Student: What is the target, and where does the binder sit?

Tutor: It is a DUF1491 domain-containing protein from Alphaproteobacteria. An 89-residue minibinder covers its N-terminal loop, the following helix and nearby strand residues. All structures and binding effects here come from computation rather than experiment.

Student: The target sequence is: MSINSDFIVAAFIRETRKRFLDTYLIRRGDKSSGEIFLKLNNLDGFSKIYTYKKTKTSDPWEPYSSSDWEEEKVIKSKLNKIVNIDQDIWVIELDDKKGNSPNF

The starting binder is: MSKKEKKEKEKEERELKRLILEIIKGFAEDVIERHKKYGGLYSQEDVDLAKEALSGAKEALKNVGAVPKEIVERAQKKYGLIPTLYLER

Backbone model:
Amino acid sequence: MSINSDFIVAAFIRETRKRFLDTYLIRRGDKSSGEIFLKLNNLDGFSKIYTYKKTKTSDPWEPYSSSDWEEEKVIKSKLNKIVNIDQDIWVIELDDKKGNSPNF
Amino acid sequence: MSKKEKKEKEKEERELKRLILEIIKGFAEDVIERHKKYGGLYSQEDVDLAKEALSGAKEALKNVGAVPKEIVERAQKKYGLIPTLYLER
Repeated sequence: MSINSDFIVAAFIRETRKRFLDTYLIRRGDKSSGEIFLKLNNLDGFSKIYTYKKTKTSDPWEPYSSSDWEEEKVIKSKLNKIVNIDQDIWVIELDDKKGNSPNF
Repeated sequence: MSKKEKKEKEKEERELKRLILEIIKGFAEDVIERHKKYGGLYSQEDVDLAKEALSGAKEALKNVGAVPKEIVERAQKKYGLIPTLYLER
């Protein structure tokens, strides 16, 4: 048994907004099994990409390709490449000036 | 599979069931509350579906271990959450 991707996305957006963080659904993916990518934007021209690992119930967000802050143009290029390879993925953006890693 | 591994897998499945049921409950509560407050966001069919989902999730959460995983899997398909995400950009 696994949790559907749309449930994870919806729950994440709902929870971050309860914490007064700006979170947006950028791209819809496959409801059931679409891979989920999160763009963490520090609102200072830098972002990170995380991916959600459904096999983990604690700390499921893992850095994708790099753990470092990268410029927006690099992140946009990476996300575009991912979407071109797999059109079923989800993309969420979390805007957080403090840059705290996702923890739920 | 060892007894320890089997017991740990059962615990993980139970917690996954709980997570899914809590998500259903929360979104159903949101639909019902927003319908009461604003009146125009949801069809009556959507509100009726949310009431059904809330009642079922509350009952299931009383004893998550007794809930068959197939029931939880069907609930994920039946109670779609994306139509309730009104904050897309």

Would Lys69Ala bind better or worse than this start?

Tutor: Better, by prediction, so it is kept. In the binder's third helix, both side chains touch target Met1. Alanine may fit beside that nonpolar residue more easily than a long, charged lysine.

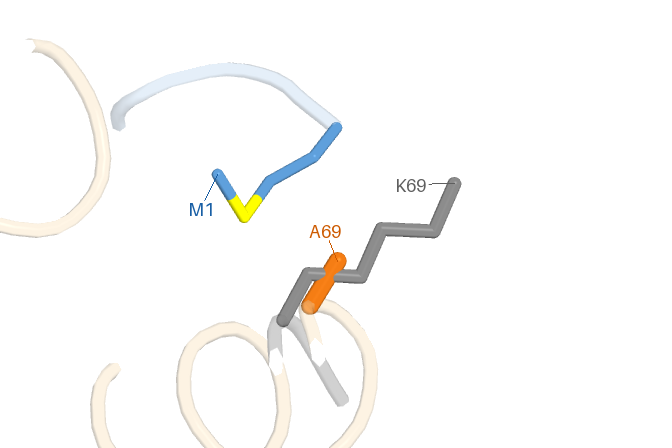
Lys69Ala beside target Met1, with the old side chain gray, the new one orange and the target blue. Only one of the repeated predictions is pictured each time, with dashes for its possible hydrogen bonds; some don't hold up in repeat predictions, and the text doesn't count them.

Student: Building each time on the best design so far, is Pro83Val harmful or helpful?

Tutor: Very helpful in the prediction, and it carries forward. Both residues lie against target Phe7, while binder Leu87 trades target Ile13 for Trp90. Valine restores a backbone NH, which may let the third helix settle better.

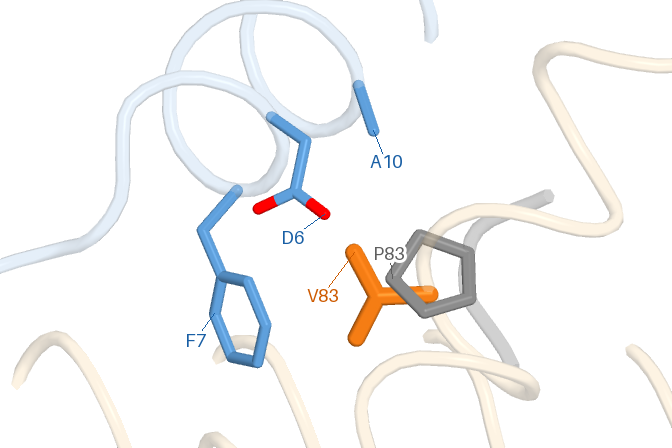
Pro83Val with target Asp6, Phe7 and Ala10.

Student: Would Ile24Val + Glu73Lys + Val83Pro hurt the binder's grip?

Tutor: Yes, predicted binding weakens greatly. Binder Ile24 and Val83 normally meet target Phe7, and Glu73 hydrogen-bonds to the backbone of target Ser2. The variant cannot be placed reliably, so its contacts are unknown, and proline's return is only one suspect.

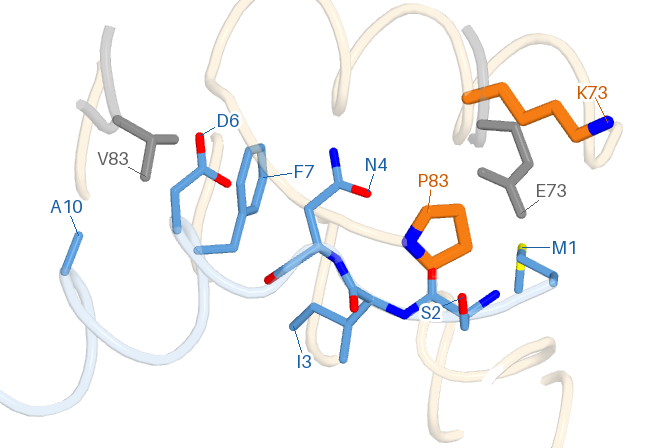
Glu73Lys + Val83Pro laid onto the earlier pose, near target Met1, Ser2 and Phe7.

Student: Does Ile20Thr + Gln76Glu + Leu87Met bind better or worse?

Tutor: Far worse, as modelled, with no trustworthy placement. Threonine brings polarity to a spot facing target Ile3 and Phe7. Glutamate lacks the amide donor of Gln76, which bonds to the target backbone at Ser2 and Asn4. Either could matter, but neither is separated from Leu87Met.

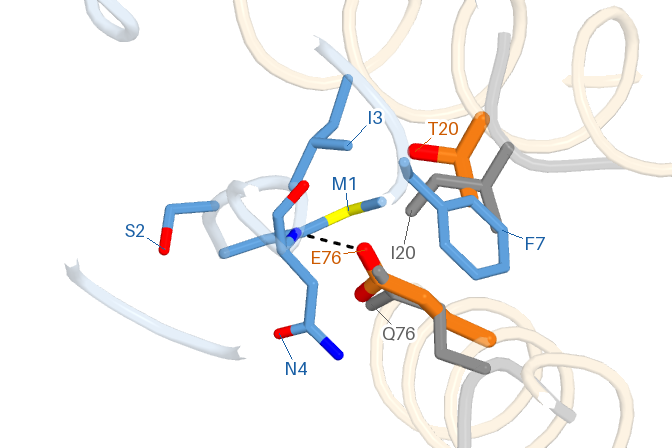
Gln76Glu + Ile20Thr with target Ser2, Ile3, Asn4 and Phe7.

Student: Is Val83Met harmful or helpful?

Tutor: Harmful, by prediction. Methionine reaches target Ala10 as well as Phe7, but binder Leu87 slips from target Trp90 back to Ile13. The longer side chain may displace the helix end.

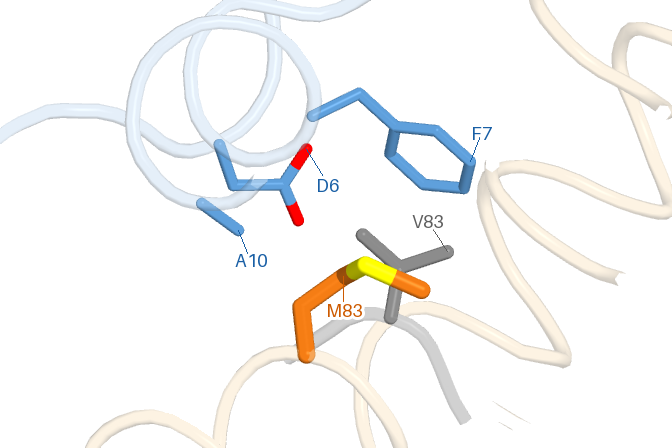
Val83Met with target Asp6, Phe7 and Ala10.

Student: Would Lys17Arg hurt the grip?

Tutor: No, binding is expected to hold steady, and lysine stays. Either first-helix residue rests on target Met1, probably through its long hydrocarbon stem.

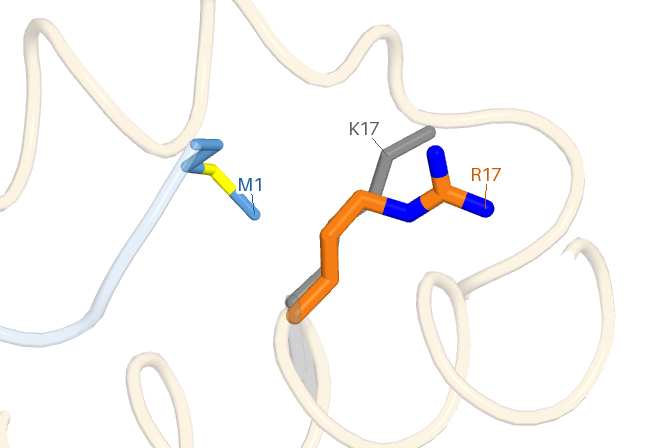
Lys17Arg beside target Met1.

Student: Would Leu87Met alone bind better or worse?

Tutor: Neither; it is computed to be about the same, so leucine remains. Methionine keeps target Ala10, Leu25 and Trp90 and adds Val9 and Ile13. This patch seems to accept either nonpolar residue, which points suspicion in the earlier triple toward its other substitutions.

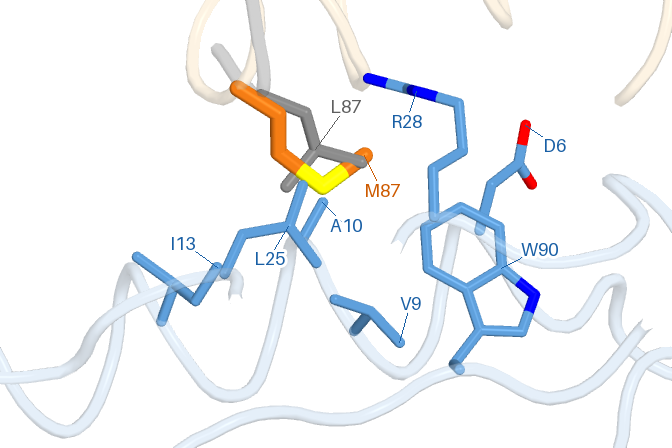
Leu87Met with target Val9, Ala10, Ile13, Leu25 and Trp90.

Student: Is Val83Tyr harmful or helpful?

Tutor: Very harmful in the model. Like methionine, tyrosine touches target Phe7 and Ala10, while binder Leu87 leaves target Trp90 for Ile13. A bulky, rigid ring is presumably even harder to accommodate.

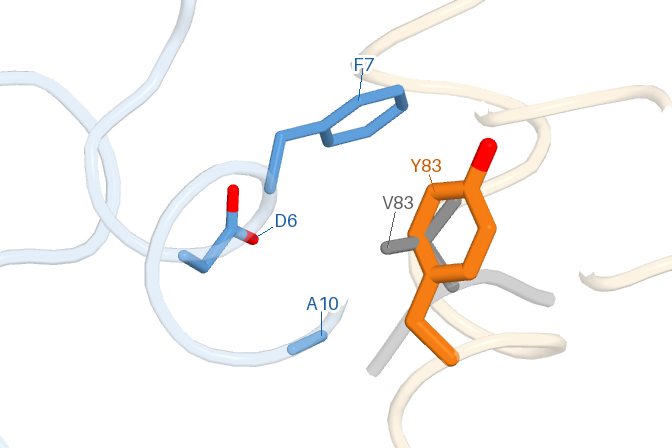
Val83Tyr with target Asp6, Phe7 and Ala10.

Student: Would Ala69Tyr hurt the grip?

Tutor: Yes, predicted binding falls sharply. Alanine now only grazes target Met1, and tyrosine makes fuller contact. Since lysine also trails alanine, I infer that this position needs to leave room.

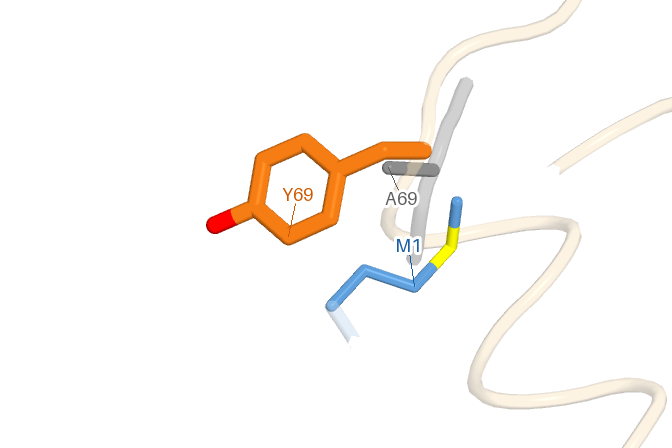
Ala69Tyr beside target Met1.

Student: Does Thr84Ser bind better or worse?

Tutor: Better, as computed, and it joins the best design so far. Threonine presses on target Asp6, whereas serine just brushes Asp6 and Lys31. Binder Tyr86 gains contact with target Ala10, so dropping a methyl group may ease the third helix into place.

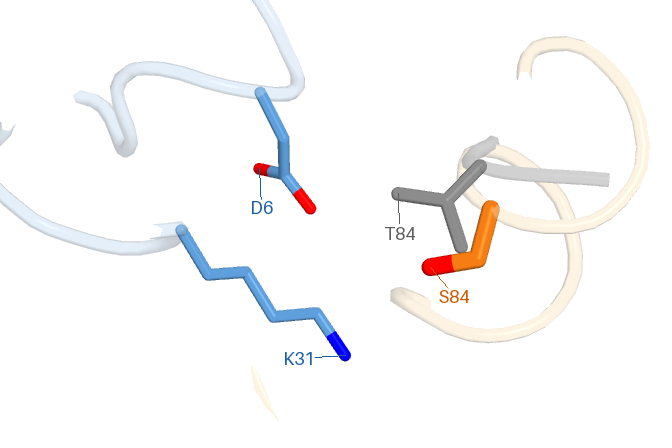
Thr84Ser with target Asp6 and Lys31.

Student: Is Leu41Lys harmful or helpful?

Tutor: Neither; the prediction is roughly neutral, and it is not kept. Neither residue in this binder loop consistently meets the target, which probably explains the indifference.

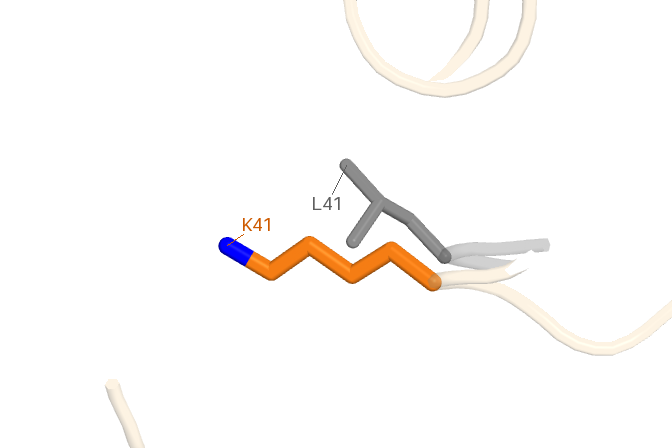
Leu41Lys, with no target residue near enough to draw.

Student: Would Ala69Ser + Lys77Glu + Val83Pro hurt the grip?

Tutor: Yes, modelled binding weakens. Serine scarcely reaches target Met1, and position 77 has no lasting contact either way. Proline still meets target Phe7, but binder Tyr86 loses target Ala10 and Ile13, and binder Leu87 loses Trp90. That resembles proline's earlier behavior, though the effects aren't separable.

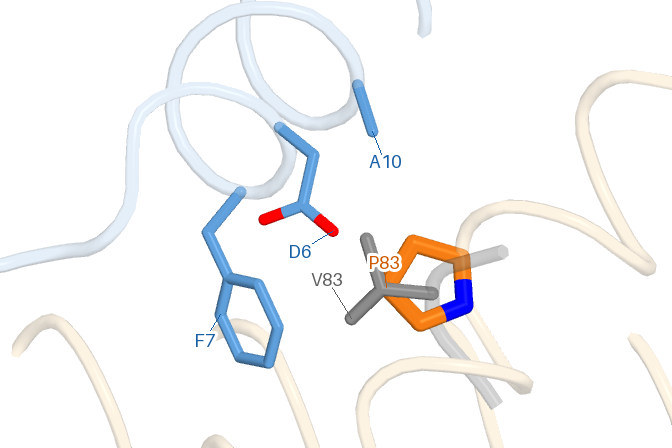
Val83Pro with target Asp6, Phe7 and Ala10.

Student: Would Glu73Arg bind better or worse?

Tutor: Far worse, by prediction. Glutamate lies against target Met1 and hydrogen-bonds to the Ser2 backbone; arginine only skims Met1. Its side chain cannot accept that bond, and positive charge may be unwelcome near the target's amino terminus.

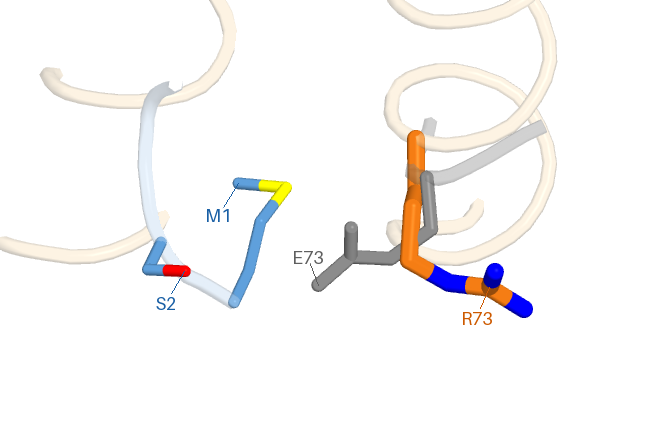
Glu73Arg with target Met1 and Ser2.

Student: Is Leu16Gln harmful or helpful?

Tutor: Roughly neutral in the model, so leucine stays. The first helix exchanges packing against target Met1 and Ile3 for hydrogen bonds to the target backbone at Ile3 and Lys54. Gain and loss apparently cancel.

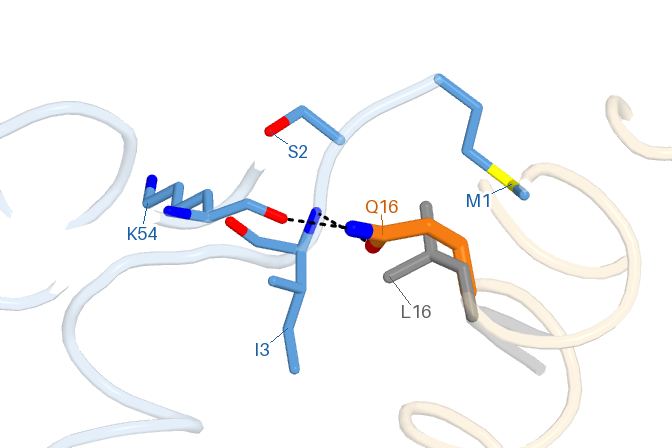
Leu16Gln with target Met1, Ser2, Ile3 and Lys54.

Student: Would Lys17Asn hurt the grip?

Tutor: Yes, binding is expected to weaken greatly. Asparagine hardly reaches target Met1, binder Leu16 loses Met1 too, and binder Tyr86 leaves target Ala10 and Ile13. Because arginine is tolerated, length, positive charge or both seem important.

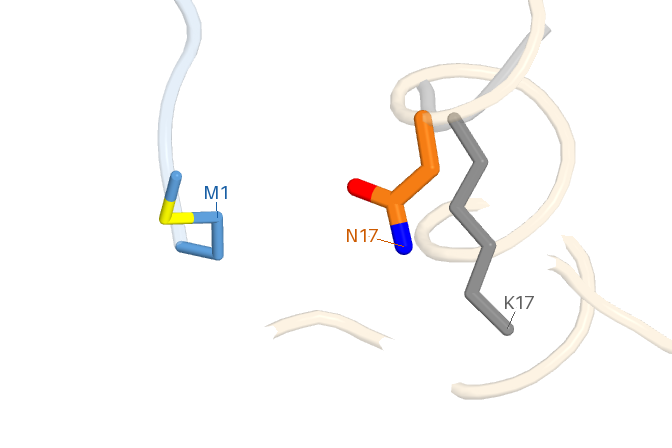
Lys17Asn beside target Met1.

Student: Does Ile24Val + Phe27Val + Val47Ile bind better or worse?

Tutor: Better, as predicted, and all three carry forward. Binder Val24 keeps target Phe7, while position 47, in the second helix, makes no stable target contact. Binder Phe27 covers target Ala10, Ala11 and Arg14, but valine only grazes Ala10 and Arg14. Binder Glu29 gains a salt bridge to Arg14, although binder Arg34 nears the like-charged target Arg17. Removing the ring might free Arg14 to pair, but no substitution earns credit alone.

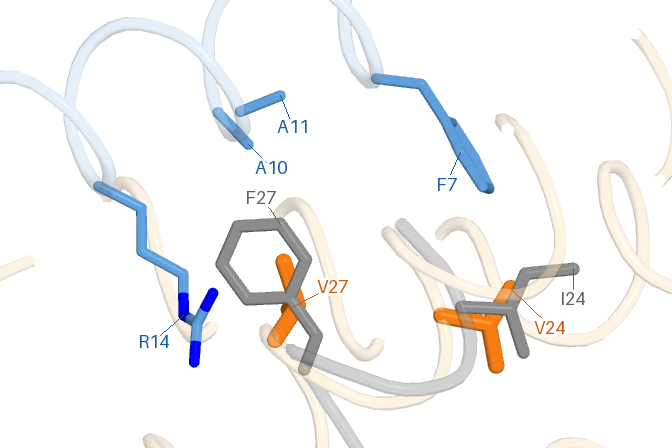
Phe27Val + Ile24Val with target Phe7, Ala10, Ala11 and Arg14.

Student: Is Leu19Ile + Leu87Gln + Arg89Lys harmful or helpful?

Tutor: Harmful, by prediction. Isoleucine retains target Ile3. Glutamine hydrogen-bonds to target Arg28 and the Asp6 backbone, but sets a polar group beside target Leu25 and Trp90, which may be costly. Position 89 loses its backbone bond to target Arg17, and binder Glu29 and Tyr86 lose their bonds to target Arg14. The blame cannot be apportioned.

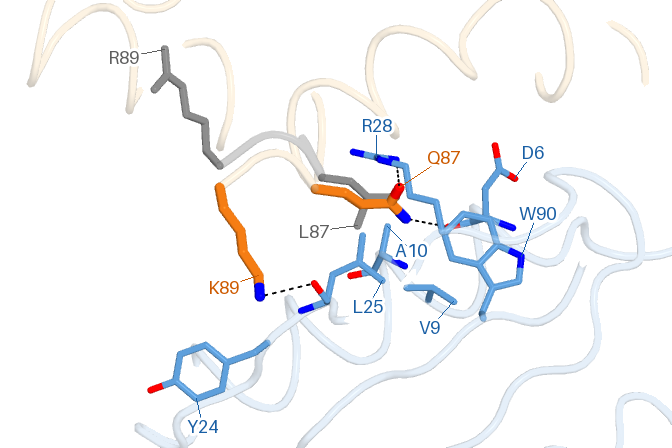
Leu87Gln + Arg89Lys with target Asp6, Leu25, Arg28 and Trp90.

Student: Which design is best overall?

Tutor: The one with Ile24Val + Phe27Val + Val47Ile + Lys69Ala + Pro83Val + Thr84Ser. It has a confidently modelled interface and is predicted to bind far better than the start.

Its sequence is: MSKKEKKEKEKEERELKRLILEIVKGVAEDVIERHKKYGGLYSQEDIDLAKEALSGAKEALKNVGAVPAEIVERAQKKYGLIVSLYLER

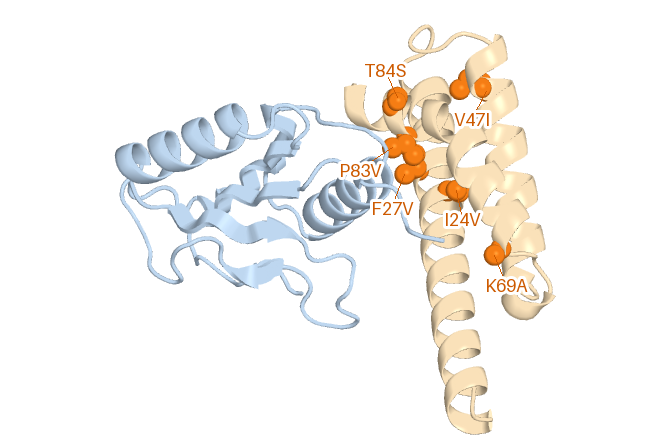
The final complex, with the target pale blue, the binder pale orange and side chains that differ from the start as orange spheres.

Student: What does this target want from a binder?

Tutor: The predictions favor nonpolar cover for target Ile3 and Phe7, supplied by binder positions 16, 19, 20, 23 and 24, with Gln76 bonding to the neighboring target backbone. Around target Met1, they favor a long, positive side chain at 17, alanine at 69 and glutamate at 73, although its Ser2 bond is absent from the final model.

Further along, they favor compact valine at 83, serine at 84, and leucine or methionine at 87 against target Leu25 and Trp90, while acidic residues at 29 and 30 pair with target Arg14. They argue against proline at 83, bulk at 69 or 83, asparagine at 17 and arginine at 73.